The target was a bacterial chorismate mutase: MKKLETLRHSLDNLDSALISILSERFKLTYEVGVFKAENNLPSVDEERERKQFERIKQLAGNHGLEPEIAVKVLRLIIDEVVEKHKKIQEKTEIALSTGVTIDGNNRQ

The starting design was an antibody Fv: VH: QVQLQQSGDDLVKPGASVKLSCKASGYSFKLYFTDWIKQRPGQGLEWIGRIDPGNGETYYNEIFKGKATLTVDISSSTAYIQLSSLSSEDSAVYFCAREGSSYRALAYWGQGTSVTVSS VL: DIQMTQSPASLSASVGETVTITCRTSGDDFGIVAWYQQKQGKSPQLLVYNTDNLADGVPSRFSGSGSVTQYTLKISSLQPEDFGNYYCQHRDSGIMTFGGGTKVEIK

Structure prediction before any mutation:
Amino acid sequence: MKKLETLRHSLDNLDSALISILSERFKLTYEVGVFKAENNLPSVDEERERKQFERIKQLAGNHGLEPEIAVKVLRLIIDEVVEKHKKIQEKTEIALSTGVTIDGNNRQ
Amino acid sequence: QVQLQQSGDDLVKPGASVKLSCKASGYSFKLYFTDWIKQRPGQGLEWIGRIDPGNGETYYNEIFKGKATLTVDISSSTAYIQLSSLSSEDSAVYFCAREGSSYRALAYWGQGTSVTVSS
Amino acid sequence: DIQMTQSPASLSASVGETVTITCRTSGDDFGIVAWYQQKQGKSPQLLVYNTDNLADGVPSRFSGSGSVTQYTLKISSLQPEDFGNYYCQHRDSGIMTFGGGTKVEIK
């Protein structure tokens, strides 16, 4: 069973790399979410998403990965990113509304 | 907690216009598209279009351009659909709907408004 | 223009049977196909989103599958409350399209 242990060790290393890449990706998309909220941009950009999926399908094919697996993984990631962007926008909207309401001085 | 409350059913004459409302509650109205769907008696679902309340942008199914006009009132969290030049083919139930927070499927539906066009 | 073809248009089945409904698209949906149930006189209810994810509260006897241009909804061990109409839905460049619907009737 030495071969199985060697393969499992390699998988453990790949899983660590995968999580590290995902963590960095979510940090960058958080920054995108803040930018979108500050500039009143929508959380969903359908043209960008279509291009991302076309690219990931191509990339998967070039690396011998079934494109449908790559598409499913990216769908999961993007849906989570969009949810986080909406939460950032909601927090920004509440902060602006509360500040205006608390300051209330322009409503006489 | 998300709720979409639609206006009451209407009986209208051919050639008239009608304006239906969809009042949203339980979420930040301007952050989510409001979709409109038509269903004729005994028929399937037809997507009419959607409106982004944040900027007023509209997207229409081509067959409803000139028939349907989508608008919003941000202050009342209400979406509207106006149907013009009504004919018997416009007799249907009209639904408003909203996507889920983290996916692109219509998770929340209004109760529907029945429009009947008769002479 | 993505076309969507749903089949069958109707089916009859007994309680306890397994039924399958199919949707075919003319282009790749990238996994954003959804399925809805509509009981007579009611609003549609979301069953499945993103091909194979069950919406909250949907029984596990419902399942979705598929990829690229062909998608299926499976109802295992059909129950009396499952009779009604079923619709698939896809999306292309912001335009939503529903399938023609499948009426599921008790045999």

No binding was measured; all structures and outcomes are model predictions. Numbering runs sequentially along each chain. Binder residues are marked VH or VL, and unmarked residues are the target's.

The Fv sat across a charged, largely helical surface. VH R50 and VL R91 formed salt bridges with E46, VH R104 with E49, VL D92 with R50, VL D28 with K57, and VL D52 with K72. VH L31 rested against Q89 and E90, and VL F30 against F53, E54 and V71. This design was the first parent, the best so far against which variants were compared.

## Variant 1

VH Y32->F + VH S102->G + VH R104->G changed residues that touched K86, E83 and E49, respectively. The model predicted a much weaker interface and could not place the Fv reliably. Losing the E49 salt bridge and loosening CDR-H3 with two glycines may both have contributed.

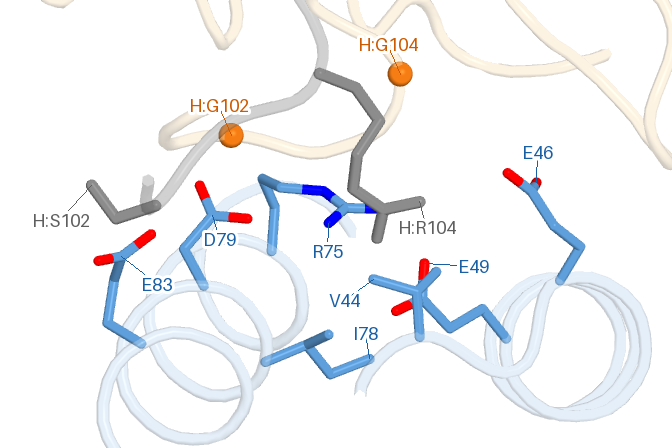
VH R104->G and VH S102->G near E49, R75 and E83, with old side chains gray, new ones orange and target residues blue. In every panel, a dashed line is a polar contact in that particular model; the discussion ignores those that don't recur across predictions.

## Variant 2

VH S28->G + VH R104->P + VL S93->L replaced the arginine paired with E49 and two serines that grazed E90 and E46. One would expect this variant to bind far more weakly than the parent. Its position was uncertain; proline removed a charge and may have distorted CDR-H3.

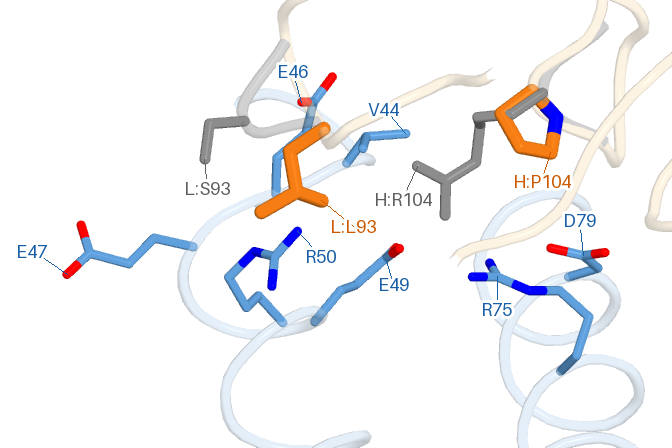
VH R104->P and VL S93->L near E46, E49 and R75, overlaid on the parent's pose.

## Variant 3

In VH L31->G + VH F33->Y + VH A105->P + VL I32->T, the leucine had touched Q89 and E90, the isoleucine R75, and the others nothing consistently. The modeled complex suggested much looser binding, with no dependable pose. Reduced nonpolar contact or an altered CDR-H3 backbone could have been responsible.

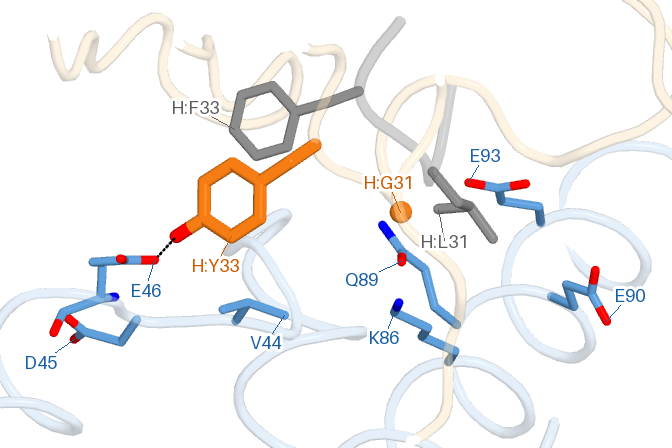
VH L31->G and VH F33->Y with V44, E46, Q89 and E90.

## Variant 4

VH R104->H + VL N50->L + VL R91->A altered the partners of E49, D79 and E46, respectively. The model said the interface weakened sharply, and it found no convincing placement. Giving up two salt bridges and a hydrogen bond to acidic residues was a plausible cause.

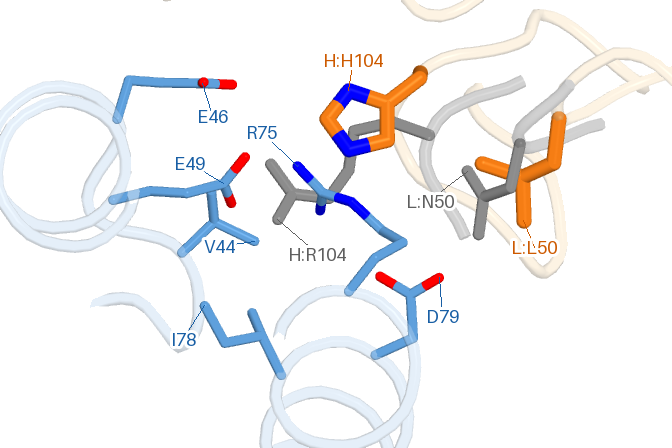
VH R104->H and VL N50->L around E49, R75 and D79.

## Variant 5

VH S28->D + VH Y32->F + VL R91->M + VL G94->S changed a residue near E90, one against K86, and two bonded to E46. Expected binding fell far below the parent's, and the pose was unresolved. Methionine could not replace the salt bridge, and aspartate may have repelled E90.

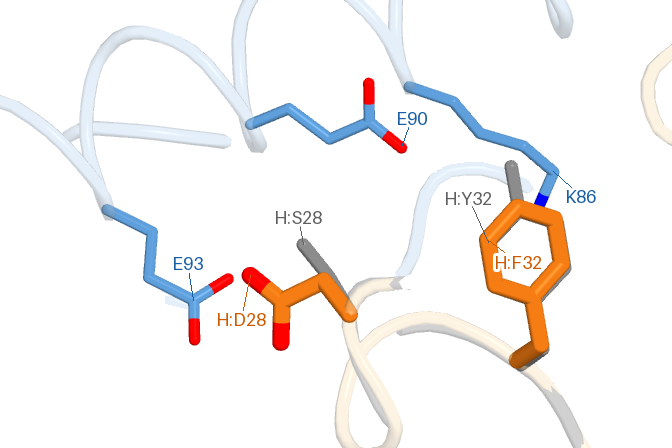
VH Y32->F and VH S28->D near K86 and E90, overlaid on the parent's pose.

## Variant 6

VL F30->I + VL T51->D replaced a threonine without steady contacts and a phenylalanine that touched F53, E54 and V71 while its backbone bonded to R75. Modeling suggested that binding loosened greatly. No trustworthy pose emerged to explain why, though this arrangement may have depended on the ring.

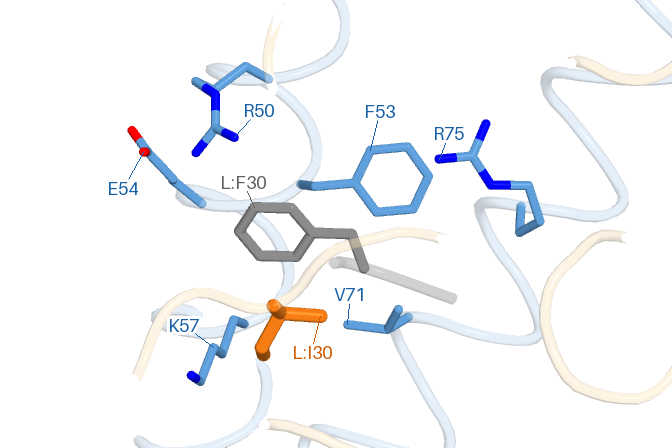
VL F30->I near F53, E54 and V71, overlaid on the parent's pose.

## Variant 7

VL I32->L + VL D52->Q changed a contact with R75 and the salt bridge to K72. The model left the interface about as strong as before, and the starting design remained the parent. Leucine still lay against R75 and glutamine hydrogen-bonded to K72, so similar contacts apparently sufficed.

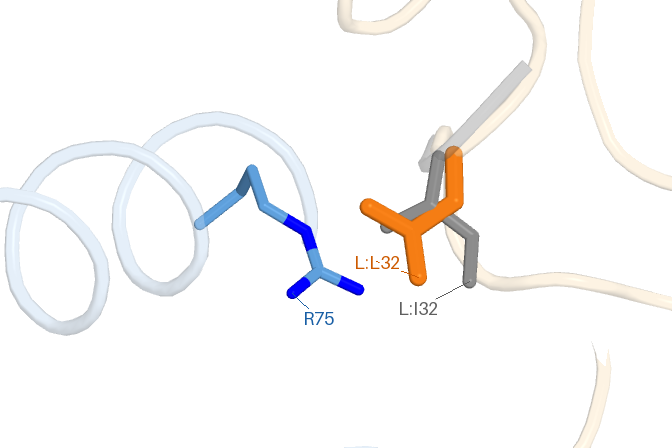
VL I32->L beside R75.

## Variant 8

VH L31->F + VH D52->I + VH G54->L + VL R91->Y changed the leucine against Q89 and E90, two CDR-H2 residues without steady contacts, and the arginine paired with E46. One would expect tighter binding from this variant, which became the parent.

VH F31 additionally reached E93, VH L54 covered N40, L41 and P42, VH I52 brushed P42, and VL Y91 hydrogen-bonded to E46. Elsewhere, VH N55 met P42, VH Y59 met E46, and VH E99 paired with K86. VL D28 lost K57, VL F30 left F53, and VL N50 left R75. New nonpolar coverage of the target loop probably helped, although no mutation was isolated.

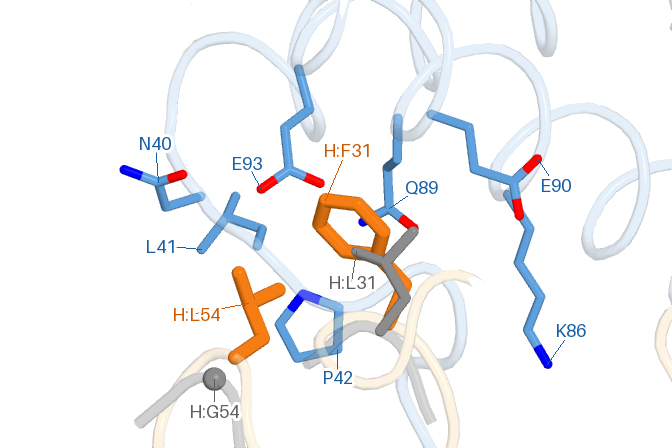
VH L31->F and VH G54->L with N40, L41, P42, Q89, E90 and E93.

## Variant 9

VL F30->I + VL I32->A + VL T51->D came next. The phenylalanine now touched K57, P67, E68 and V71, the isoleucine touched R75, and the threonine had no steady partner. The modeled complex suggested tighter binding, and all three were carried forward.

VL I30 retained P67 and V71, VL A32 stayed against R75, and VL D51 formed a salt bridge with it. VH F33 gained V44, VH I52 settled against P42, and VH S102 hydrogen-bonded to D79. Two of these mutations had fared badly in variant 6, so their value seemingly depended on the new parent or on room made by alanine.

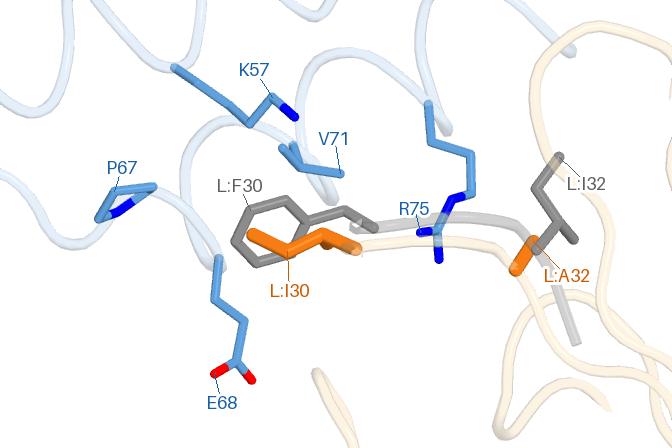
VL F30->I and VL I32->A near P67, V71 and R75.

## Variant 10

In VH S28->K + VH Y59->F + VH Y103->N + VL Y91->G, the serine had touched E90. VH Y59 and VL Y91 had engaged E46, while VH Y103 lay against V44, I78 and V82 and hydrogen-bonded to E49. The model predicted a much weaker interface.

VH K28 and VH F59 kept their contacts, but VH N103 only grazed D79 and VL G91 lost E46. Contacts with V44, D79 and R75 also disappeared elsewhere. Removing two rings, one spanning a hydrophobic patch, was the likeliest cause.

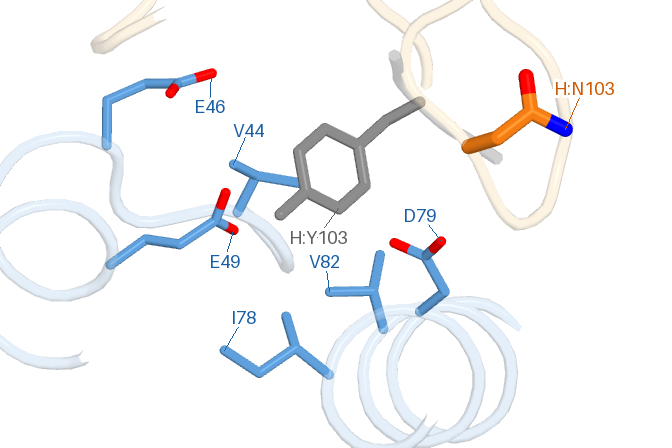
VH Y103->N with V44, E49, I78, D79 and V82.

## Variant 11

VH F33->Y + VH A107->G changed a ring against V44 and an alanine without steady contacts. Expected binding was tighter, and this variant became the parent. VH Y33 kept V44 and added a hydrogen bond to E46, while VH S28 gained one to E90. The hydroxyl plausibly helped, but VH G107, still out of contact, could have acted indirectly. The same tyrosine had not rescued variant 3.

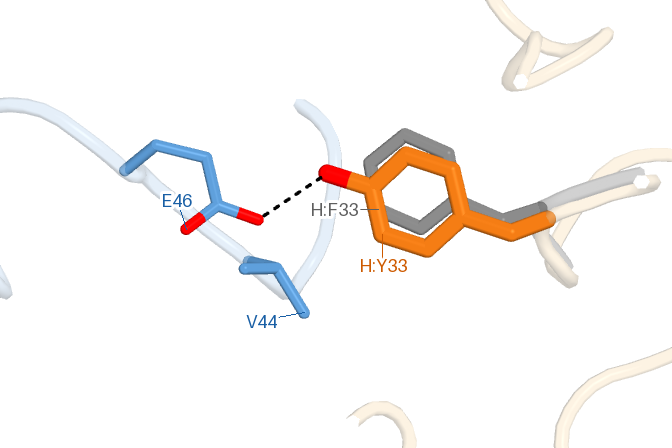
VH F33->Y beside V44 and E46.

## Variant 12

VH F31->G + VH L54->G + VL I30->F + VL Y91->K changed the contacts with Q89, E90 and E93, with N40 through P42, with E68 and V71, and with E46, respectively. Modeling suggested far looser binding.

Both glycines only skimmed the target. VL F30 added K57 and P67, and VL K91 formed a salt bridge with E46, but VH Y33 lost its hydrogen bond there and VH K30 its salt bridge to E93. The gains apparently could not offset the lost coverage.

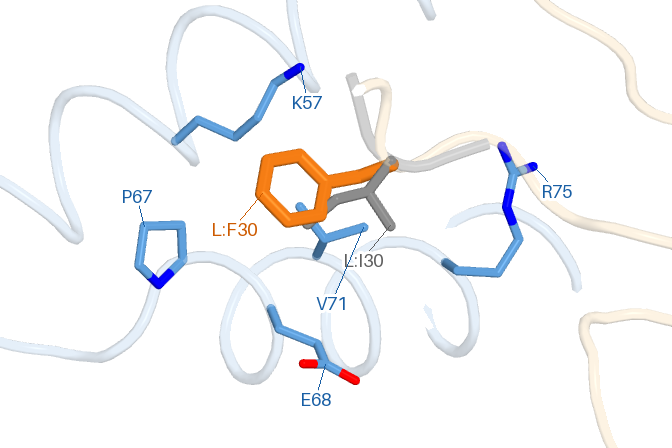
VL I30->F near K57, P67, E68 and V71.

## Variant 13

VH L54->G + VL Y91->K repeated two of those mutations, replacing the leucine over N40 through P42 and the tyrosine bonded to E46. The model again predicted a greatly weakened interface, so this pair was sufficient. Glycine just brushed N40, and VH S28 and VH K30 switched partners. Both VL K91 and VH R50 formed salt bridges with E46, suggesting that charge pairing could not substitute for the leucine and tyrosine together.

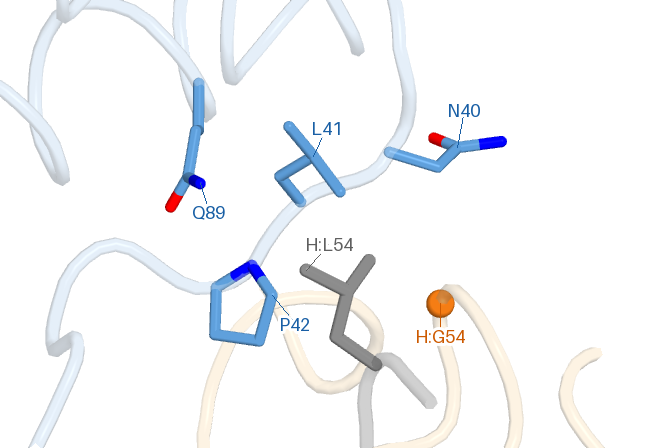
VH L54->G near N40, L41 and P42.

## Variant 14

VL A32->G + VL S93->Y + VL G94->R changed the alanine against R75, a serine grazing E46 and R50, and a glycine whose backbone bonded to E46. One would expect much weaker binding, and the model could not settle on a pose. Two bulky side chains may have crowded CDR-L3 against the target.

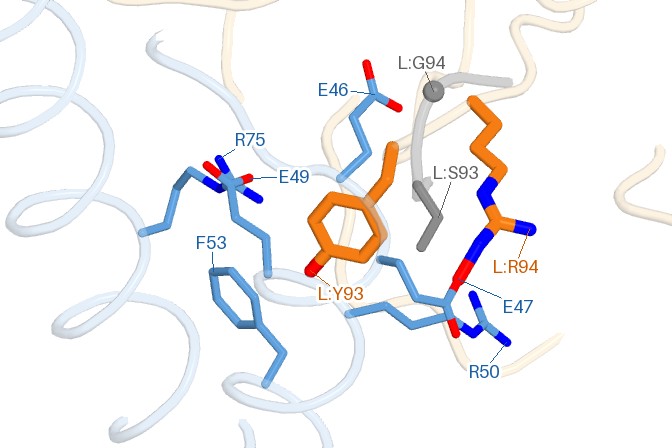
VL S93->Y and VL G94->R near E46 and R50.

## Variant 15

VH Y33->F + VH L54->N + VH E99->D + VL G31->D altered the partners of V44 and E46, of N40 through P42, of K86, and of R75, respectively. The modeled complex suggested much looser binding.

VH F33 kept V44 but lost E46, and VH N54 traded broad contact for one hydrogen bond to the L41 backbone. VH D99 retained K86 but sat near the like-charged E83, while VL D31 preserved the backbone bond to R75. Several small penalties may have accumulated.

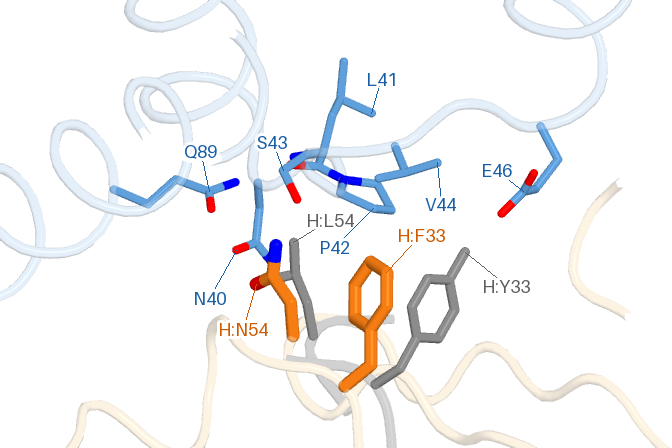
VH L54->N and VH Y33->F with N40, L41, P42, V44 and E46.

## Variant 16

VL D51->S + VL S93->N replaced the aspartate paired with R75 and the serine grazing E46 and R50. The model said the interface weakened greatly. VL S51 had no steady contact and VL N93 only brushed E46. VH Y33 also lost V44 and E46, and VH I52 lost P42, so removing the salt bridge may have unsettled the whole Fv.

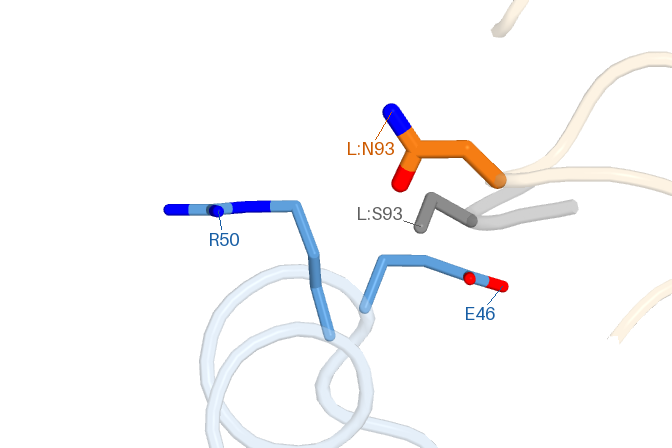
VL S93->N near E46 and R50.

## What the predictions favored

The best design was variant 11, which included the mutations of variants 8 and 9. It was predicted to bind far better than the start, with moderate confidence in its interface: VH: QVQLQQSGDDLVKPGASVKLSCKASGYSFKFYYTDWIKQRPGQGLEWIGRIIPLNGETYYNEIFKGKATLTVDISSSTAYIQLSSLSSEDSAVYFCAREGSSYRALGYWGQGTSVTVSS VL: DIQMTQSPASLSASVGETVTITCRTSGDDIGAVAWYQQKQGKSPQLLVYNDDNLADGVPSRFSGSGSVTQYTLKISSLQPEDFGNYYCQHYDSGIMTFGGGTKVEIK

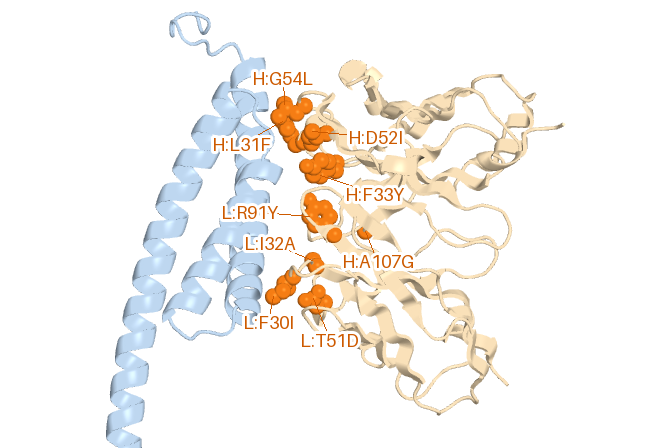
The final complex, with the target pale blue, the binder pale orange and side chains differing from the start as orange spheres.

Because mutations came in groups, individual preferences remained inferences. The predictions favored nonpolar side chains at VH I52 and VH L54 over the loop around P42, and an aromatic VH F31 against Q89, E90 and E93. Tyrosines suited mixed surfaces: VH Y103 covered V44, I78 and V82 while bonding to E49, and VH Y33 and VL Y91 both bonded to E46.

Complementary charges completed the interface, with VL D51 at R75, VH E99 at K86, VH K30 at E93, and VH R104 at E49 and D79. Compact VL I30 and VL A32 fitted near V71 and R75, and VL G94 offered its backbone to E46.

The predictions argued against combinations that stripped large contacting side chains, replaced VH R104, removed the charge of VL D51 or added bulk at VL S93 and VL G94. They favored broad nonpolar and aromatic coverage with well-placed polar partners over simply adding salt bridges.